The starting design was a 69-residue minibinder with three helices, modelled against a Solimonas protein annotated as polyketide cyclase / dehydrase and lipid transport. All structures here were predicted, and each effect on binding was inferred from how the modelled interface scored, not from measurement.

Target sequence: MSAAAEAQALRFEHLVQINDPADVRIEALSREQLWRGLWLRAQAPKLFIPWLDEALIENLENGQLRRSLRFGSYEVRDIVHFEGDEAVRYEVQDSESGNRFELVMRIEEPAPQRLFVRFSYEAQSQDHRADNPLGDMVRSAYRHADEDTVFRIRQLAASGVLDAH

Starting design: EEEEEEIERELFKLLREALRTFGRGVVLPLIFSFFDDPDDDGDDEDLIEELIEFFERILRRRRRRRRRR

Here is the predicted structure of the unmutated complex.
Amino acid sequence: MSAAAEAQALRFEHLVQINDPADVRIEALSREQLWRGLWLRAQAPKLFIPWLDEALIENLENGQLRRSLRFGSYEVRDIVHFEGDEAVRYEVQDSESGNRFELVMRIEEPAPQRLFVRFSYEAQSQDHRADNPLGDMVRSAYRHADEDTVFRIRQLAASGVLDAH
Amino acid sequence: EEEEEEIERELFKLLREALRTFGRGVVLPLIFSFFDDPDDDGDDEDLIEELIEFFERILRRRRRRRRRR
């Protein structure tokens, strides 16, 4: 009966604190600046991934983006979903391997000026083996990439790019 | 034991560089493609070394191509 619908998936998340009074190198971000940074990462990905060769981005009528991003011989196609000014969800389909990848970046503000972004990942593999021996290393590398994304947003804020209107 | 930790650190550094270079949506599927190879799934130590060599090649090739532009 059970269709064994539980495909092998790597699921993990990482919460990054945005404002940290002990870190004097970057000014605190407003919620509006943070949202603009996350939005800009979807709309202008070359600002975050300088080695990206080409980005073809189509704004759909429903407010989503259809993107084709090329990194040398590799191409990523995704659909980007915006949940108000709260979250950006990247839905990636790898046509070559059939693997799926989903990334959600969600703003959490439990108190004024206490901002966080929760990075949530789900990667579905065609490999039926349950445990990947590299799982901790991959999760750790992705955690650093999350932190790098936030650092890049802070750089953009310092340059004035995120102060629209 | 010490050598194994050094190899893992090297792969970790390469993973971080690959993530900065190719982005999150490219790197994980590439890693999974090594696990999906039905013919070459030997022991885990060989897989780690193969991943290191793979990432070193693609990162070096990308940097050289862009500089030549």

The binder's first helix lay along the target helix bearing Met137, Ala141 and His144. Its second reached between that helix and the target's strands, with binder Arg24 forming a salt bridge to target Asp146. The third touched the target's Leu134 near one end and Trp51 near the other. Each mutant was made from the baseline, the best design up to that point.

## Mutant 1: L19F and R24I

Binder Leu19 rested against the target's Ala141 and Tyr142, while Arg24 paired with Asp146 and hydrogen-bonded to Tyr121 and Thr149. The mutant was a far poorer predicted binder and could not be placed reliably. Isoleucine cannot make those polar side-chain bonds, and phenylalanine may have crowded the helix, but their effects were not separated.

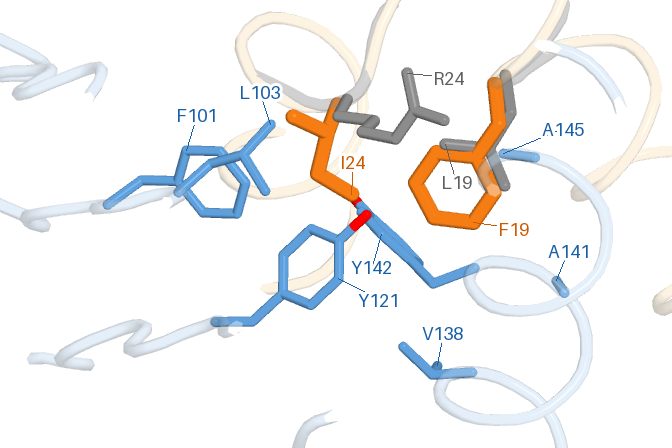
L19F and R24I overlaid on the earlier pose near target Tyr121, Ala141 and Tyr142, with old side chains gray, new ones orange and target residues blue. Dashes in these pictures mark polar contacts in a single prediction; the text goes by what most predictions agree on, which may be fewer bonds.

## Mutant 2: F12L, I31K and F35M

Binder Phe12 covered the target's Met137, Ser140, Ala141 and His144. Ile31 grazed Val138, and Phe35 lay against Asn132, Pro133 and Leu134. This combination underperformed in silico, with no dependable pose. Lost aromatic surface or a charge beside the nonpolar Val138 could have been responsible.

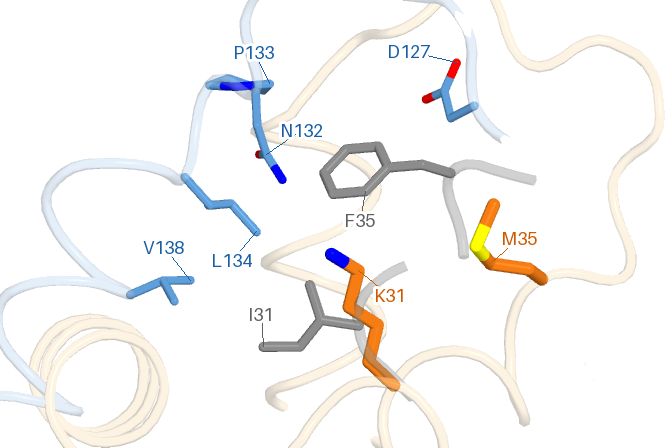
F35M and I31K overlaid on the earlier pose, near target Pro133, Leu134 and Val138.

## Mutant 3: R24K

Besides its salt bridge, binder Arg24 hydrogen-bonded to the target's Tyr121, Thr149 and Ala145 backbone. Lysine gave a much poorer predicted binder, whose position was uncertain. It keeps the charge but offers fewer hydrogen bonds, which may have mattered in this particular baseline.

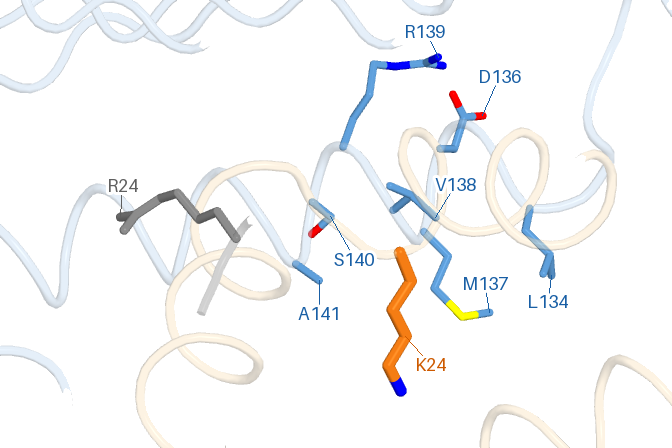
R24K overlaid on the earlier pose, with target Leu134 and Asp136 through Ala141.

## Mutant 4: L51F

Leu51, in the binder's third helix, only brushed the target's Leu134. The mutant underperformed in silico and had no reliable placement. So slight a contact does not explain the loss, though the larger ring might have disturbed the binder's own packing.

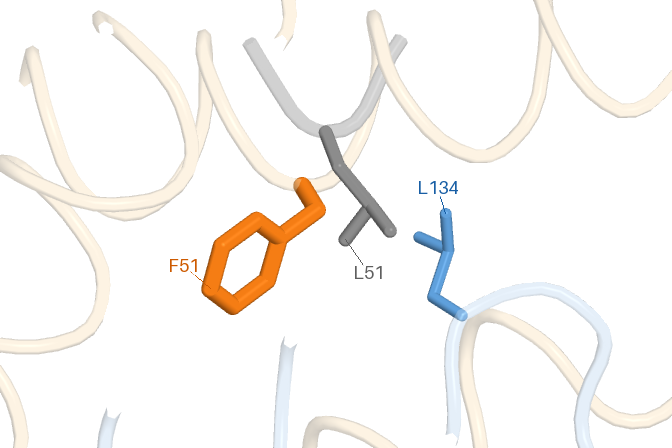
L51F beside target Leu134.

## Mutant 5: F12M and R66Y

Binder Phe12 spanned the target helix from Met137 to His144, and Arg66 leaned on the target's Trp51. A poorer predicted binder resulted, without a trustworthy pose. As in mutant 2, position 12 had lost its ring, suggesting a preference for an aromatic, although neither mutant isolated that change.

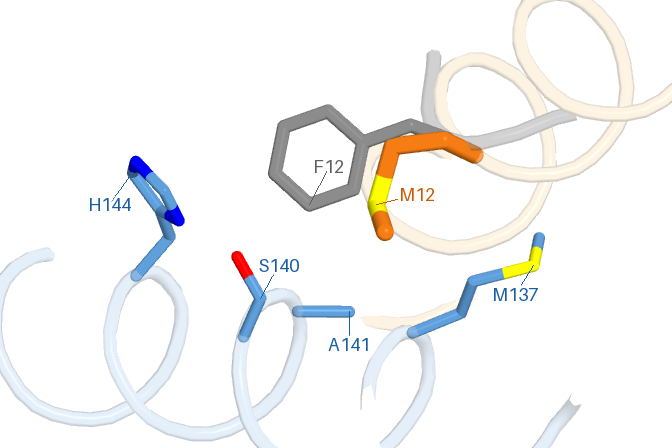
F12M with target Met137, Ser140, Ala141 and His144.

## Mutant 6: F35T

Binder Phe35 sat against the target's Asn132, Pro133 and Leu134. With threonine there, the design underperformed in silico and its placement was unclear. A short, polar side chain probably covered this largely nonpolar patch poorly.

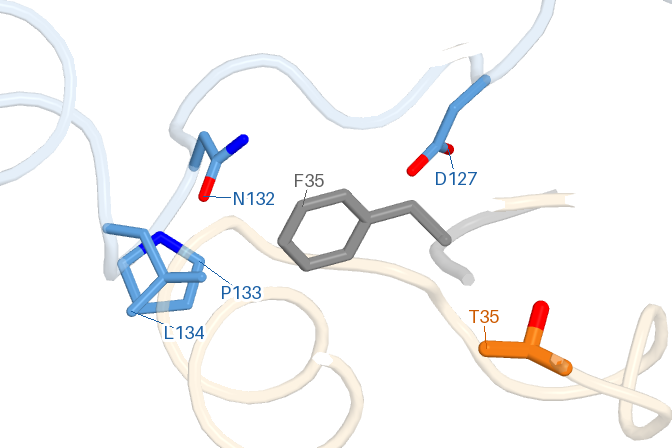
F35T overlaid on the earlier pose, near target Asn132, Pro133 and Leu134.

## Mutant 7: I48E

Binder Ile48 also contacted the target's Leu134. This mutant was a poorer predicted binder with no dependable pose. A carboxylate likely suited the leucine surface badly, since shielding a charge from water is costly.

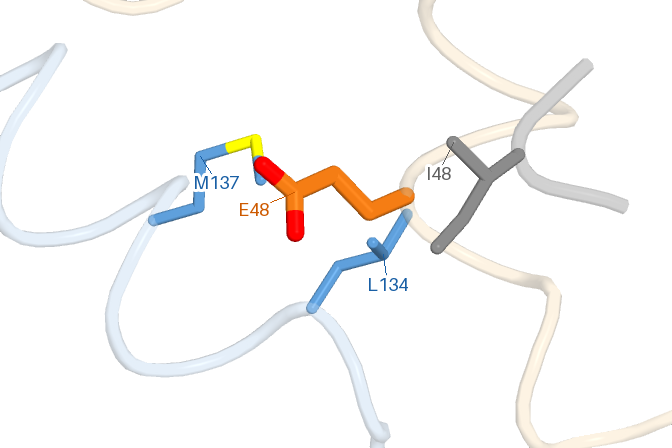
I48E overlaid on the earlier pose, near target Leu134 and Met137.

## Mutant 8: F22L

Binder Phe22, at the end of the first helix, met the target's Phe71 and Tyr74. Leucine outperformed it in silico, and F22L entered the baseline. Leu22 only skimmed Phe71, but binder Ile58 now reached Tyr74. The smaller side chain may have let the third helix settle against that ring.

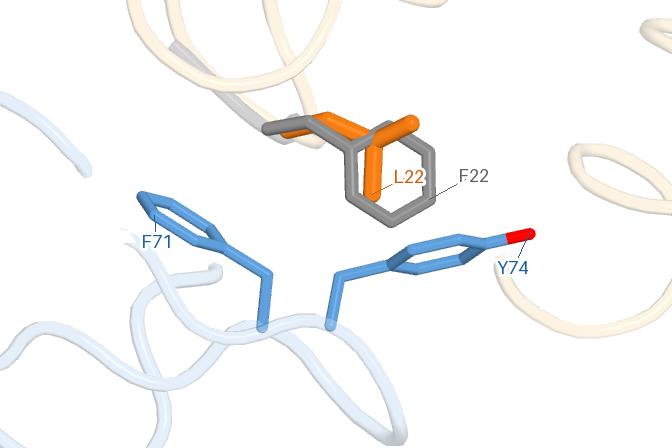
F22L with target Phe71 and Tyr74.

## Mutant 9: L30Y and F32H

Binder Leu30 touched the target's Tyr74, and Phe32 lay across Asn99, Ala123, Gln124 and Ser125. The pair underperformed heavily in silico, leaving no reliable pose. Tyrosine may have been too bulky, or histidine too polar beside Ala123.

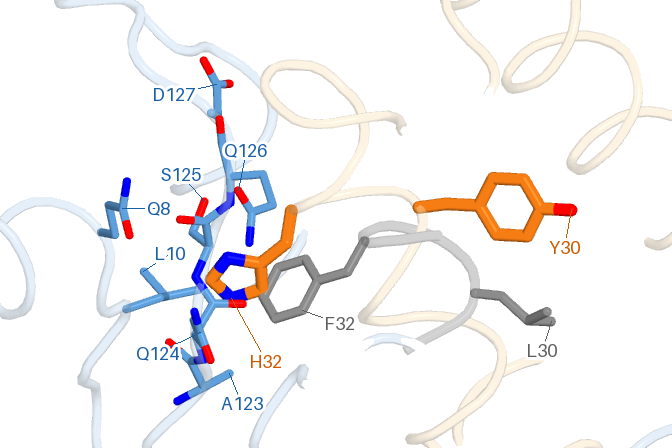
F32H and L30Y overlaid on the earlier pose, with target Leu10 and Ala123 through Asp127.

## Mutant 10: V27I and I31M

Binder Val27 and Ile31 made only glancing contact with the target's Tyr142 and Val138, respectively. Together the mutations produced a far poorer predicted binder that could not be positioned with certainty. The old contacts do not explain so large a drop, though space here may have been tight.

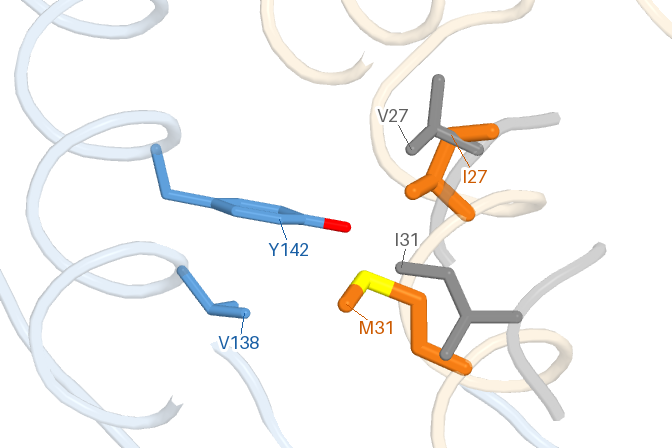
I31M and V27I with target Val138 and Tyr142.

## Mutant 11: F32I and F35L

Binder Phe32 lay against the target's Asn99 and Ala123 through Ser125, and Phe35 against Leu134. The mutant was a better predicted binder, and both mutations were kept. Ile32 touched the strand only lightly, while Leu35 held Leu134 and added Asp127. Binder Leu15 and Ile31 closed onto the target's Val138, although binder Leu28 left Ala123. Trimming the rings while staying hydrophobic perhaps allowed a closer fit to the target helix.

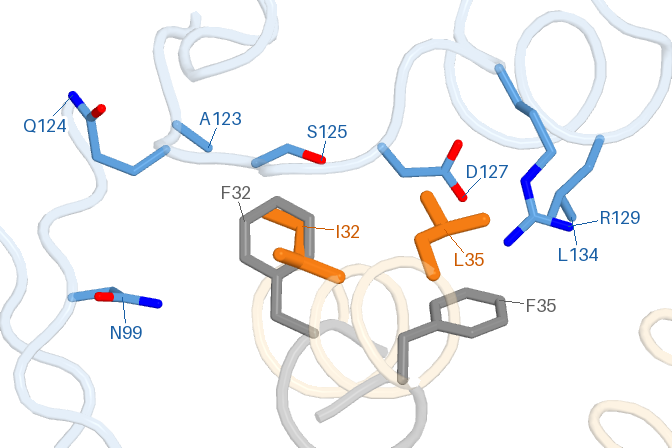
F32I and F35L with target Asn99, Ala123, Ser125, Asp127 and Leu134.

## Mutant 12: I58M

Binder Ile58 rested on the target's Tyr74. Methionine made it a poorer predicted binder. Met58 still touched Tyr74, and binder Ile32 gained Ala123, so the contacts do not account for the decline. The more rigid isoleucine may simply have fitted better.

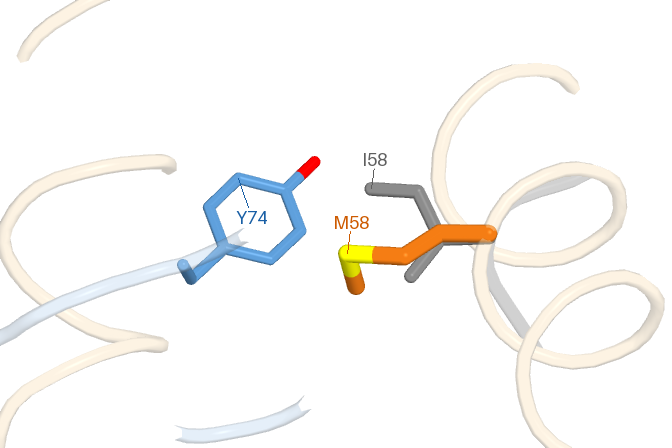
I58M beside target Tyr74.

## Mutant 13: P29M and R65D

Binder Pro29 contacted the target's Asp94, and Arg65 brushed Gly72 and Ser73. In silico, the mutant underperformed by a wide margin. Met29 reached Val92 as well as Asp94, while Asp65 made no lasting contact. Proline may have been shaping the binder's backbone in a way that extra contact could not replace.

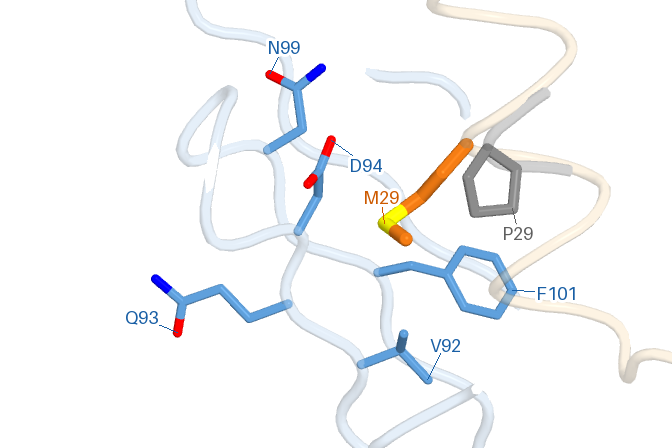
P29M with target Val92, Asp94, Asn99 and Phe101.

## Mutant 14: R24K and R65D

Binder Arg24 still bridged to the target's Asp146 and bonded to Tyr121, Thr149 and the Ala145 backbone, close to the like-charged Arg41. Arg65 grazed Gly72 and Ser73. This pair outperformed the baseline in silico and was carried forward.

Lys24 retained the salt bridge and the Thr149 bond but lost the bonds to Tyr121 and Ala145, and Asp65 remained peripheral. These contacts do not explain the gain. The contrast with mutant 3 suggests that lysine's effect depended on the earlier mutations or on R65D. The result also made P29M the likelier cause of the drop in mutant 13.

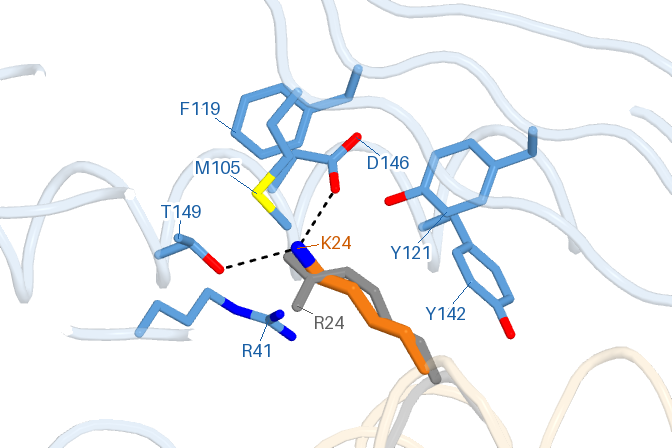
R24K with target Arg41, Tyr121, Tyr142, Asp146 and Thr149.

## Mutant 15: T21M and I58Y

Binder Thr21 touched the target's Trp51, and Ile58 its Tyr74. The result was a poorer predicted binder. Met21 added Pro50 and a backbone hydrogen bond to Trp51, which binder Leu22 and Leu59 also reached, but Tyr58 largely lost Tyr74. Taken with mutant 12, this suggested that position 58 was best served by isoleucine.

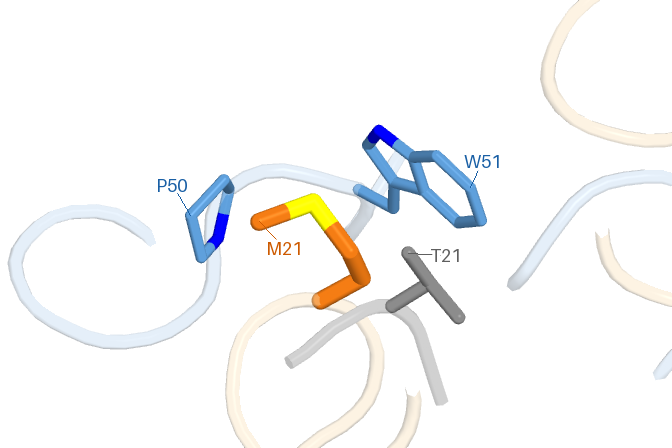
T21M with target Pro50 and Trp51.

## Mutant 16: L15F

Binder Leu15 sat against the target's Met137 and Val138. Phenylalanine performed about the same in silico and was not adopted. It added Leu134, while binder Arg69 lost a salt bridge to target Asp53 and binder Asp40 moved away from the like-charged Asp127. The patch apparently had room for a ring without rewarding it.

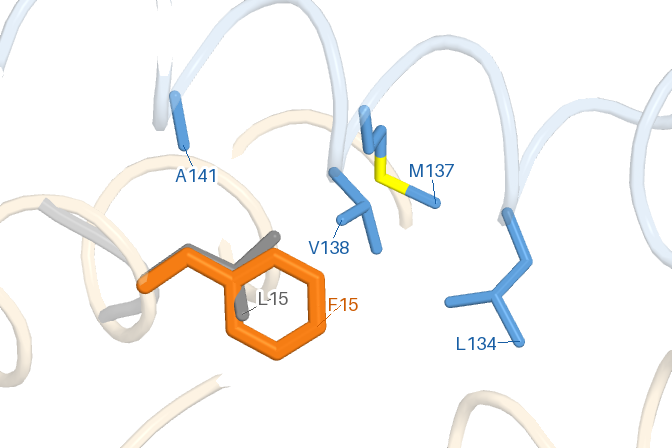
L15F with target Leu134, Met137, Val138 and Ala141.

## Mutant 17: F12Y, V26M and L30K

Binder Phe12 contacted the target's Ser140 and Ala141, Val26 met Phe71 and Val76, and Leu30 touched Tyr74. The triple mutant was a better predicted binder and became the baseline.

Tyr12 kept an aromatic ring on the helix, reached Met137 and hydrogen-bonded to Ser140 and His144. Met26 took up Tyr74, while Lys30 formed salt bridges with Asp94 and Glu96. Elsewhere, binder Thr21 and Leu22 engaged the target's Trp51 more fully, and binder Leu15 lost Met137 and Val138. Each new side chain plausibly suited its partners, but none could be credited alone.

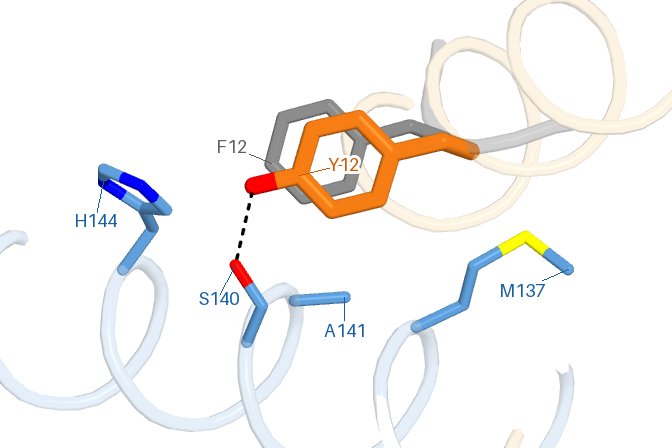
F12Y with target Met137, Ser140, Ala141 and His144.

## Mutant 18: T21V and R62F

Binder Thr21 touched the target's Trp51 and shared a backbone hydrogen bond with it. Arg62 contacted Trp51 and Phe71, bonded to the Trp51 backbone and paired with Asp53. The mutant was on a par with the baseline in silico and was not kept. Val21 preserved the bond, which needs no side-chain hydroxyl. Phe62 traded polar bonds for contact with Gly72 and Tyr74, perhaps an even exchange.

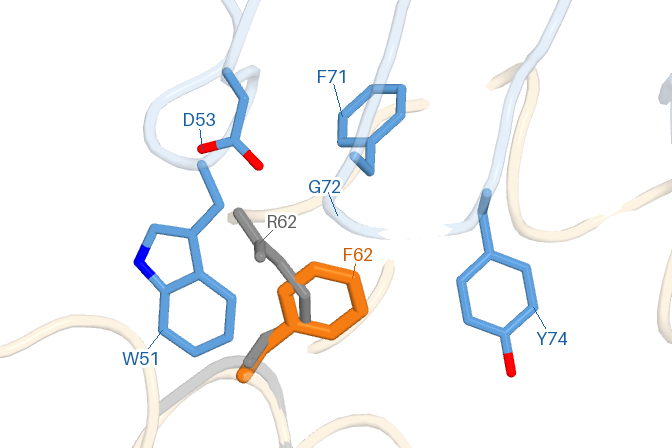
R62F with target Trp51, Asp53, Phe71, Gly72 and Tyr74.

## Mutant 19: L35M

Binder Leu35 touched the target's Asp127 and Leu134. Methionine was neither a better nor a poorer predicted binder, so leucine stayed. Met35 held Leu134 but lost Asp127, and binder Ile32 gained Ala123. Hydrophobic cover of Leu134 seemed to be what mattered.

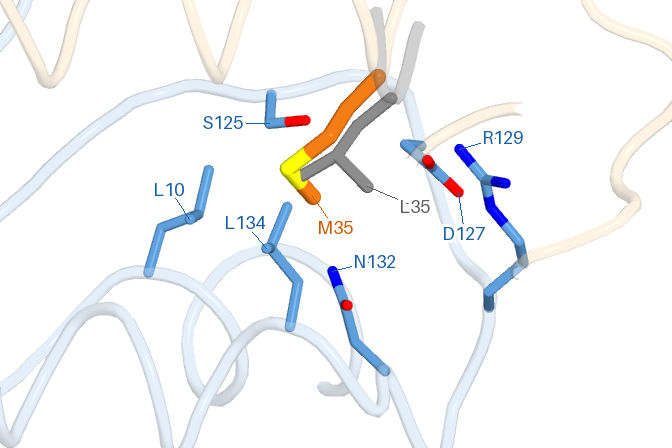
L35M with target Asp127, Arg129, Asn132 and Leu134.

## The final design

Mutant 17 was the best overall, carrying F12Y, F22L, R24K, V26M, L30K, F32I, F35L and R65D. It was a far better predicted binder than the starting design, and its interface was modelled with confidence.

Final sequence: EEEEEEIERELYKLLREALRTLGKGMVLPKIISFLDDPDDDGDDEDLIEELIEFFERILRRRRRDRRRR

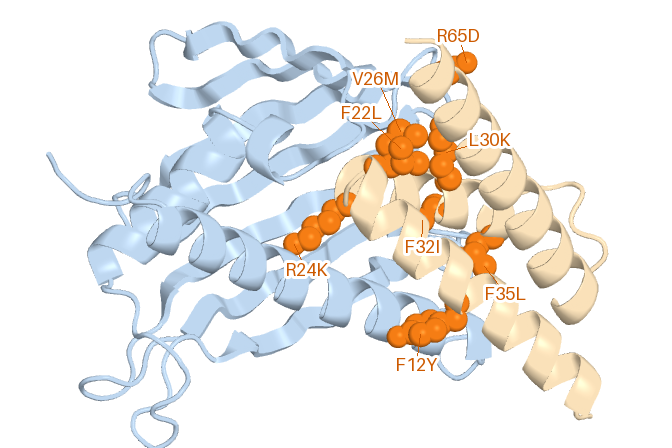
The final complex, with the target pale blue, the binder pale orange and side chains that differ from the start as orange spheres.

## What the target wanted

Along the target's Leu134 to Thr149 helix, the predictions favored an aromatic at binder position 12, with tyrosine able to bond to Ser140 and His144. They also favored a positive charge at 24 facing Asp146, though the choice between arginine and lysine depended on context. Leu19, Val27 and Ile31 supplied the nonpolar contact with Ala141, Tyr142 and Val138, and leucine or methionine at 35 covered Leu134.

At the target's Trp51, Phe71 and Tyr74, the favored arrangement was leucine at binder position 22, methionine at 26 and isoleucine at 58. Binder Pro29 and Lys30 met the acidic strand region around Asp94 and Glu96, with a modest aliphatic at 32 nearby. Several of these preferences came only from combined mutations.

The predictions argued against polar or charged side chains at 35 and 48, a ring at 51, and probably any loss of Pro29. Extra bulk and added contacts did not by themselves make a better predicted binder, and smaller hydrophobic side chains sometimes did.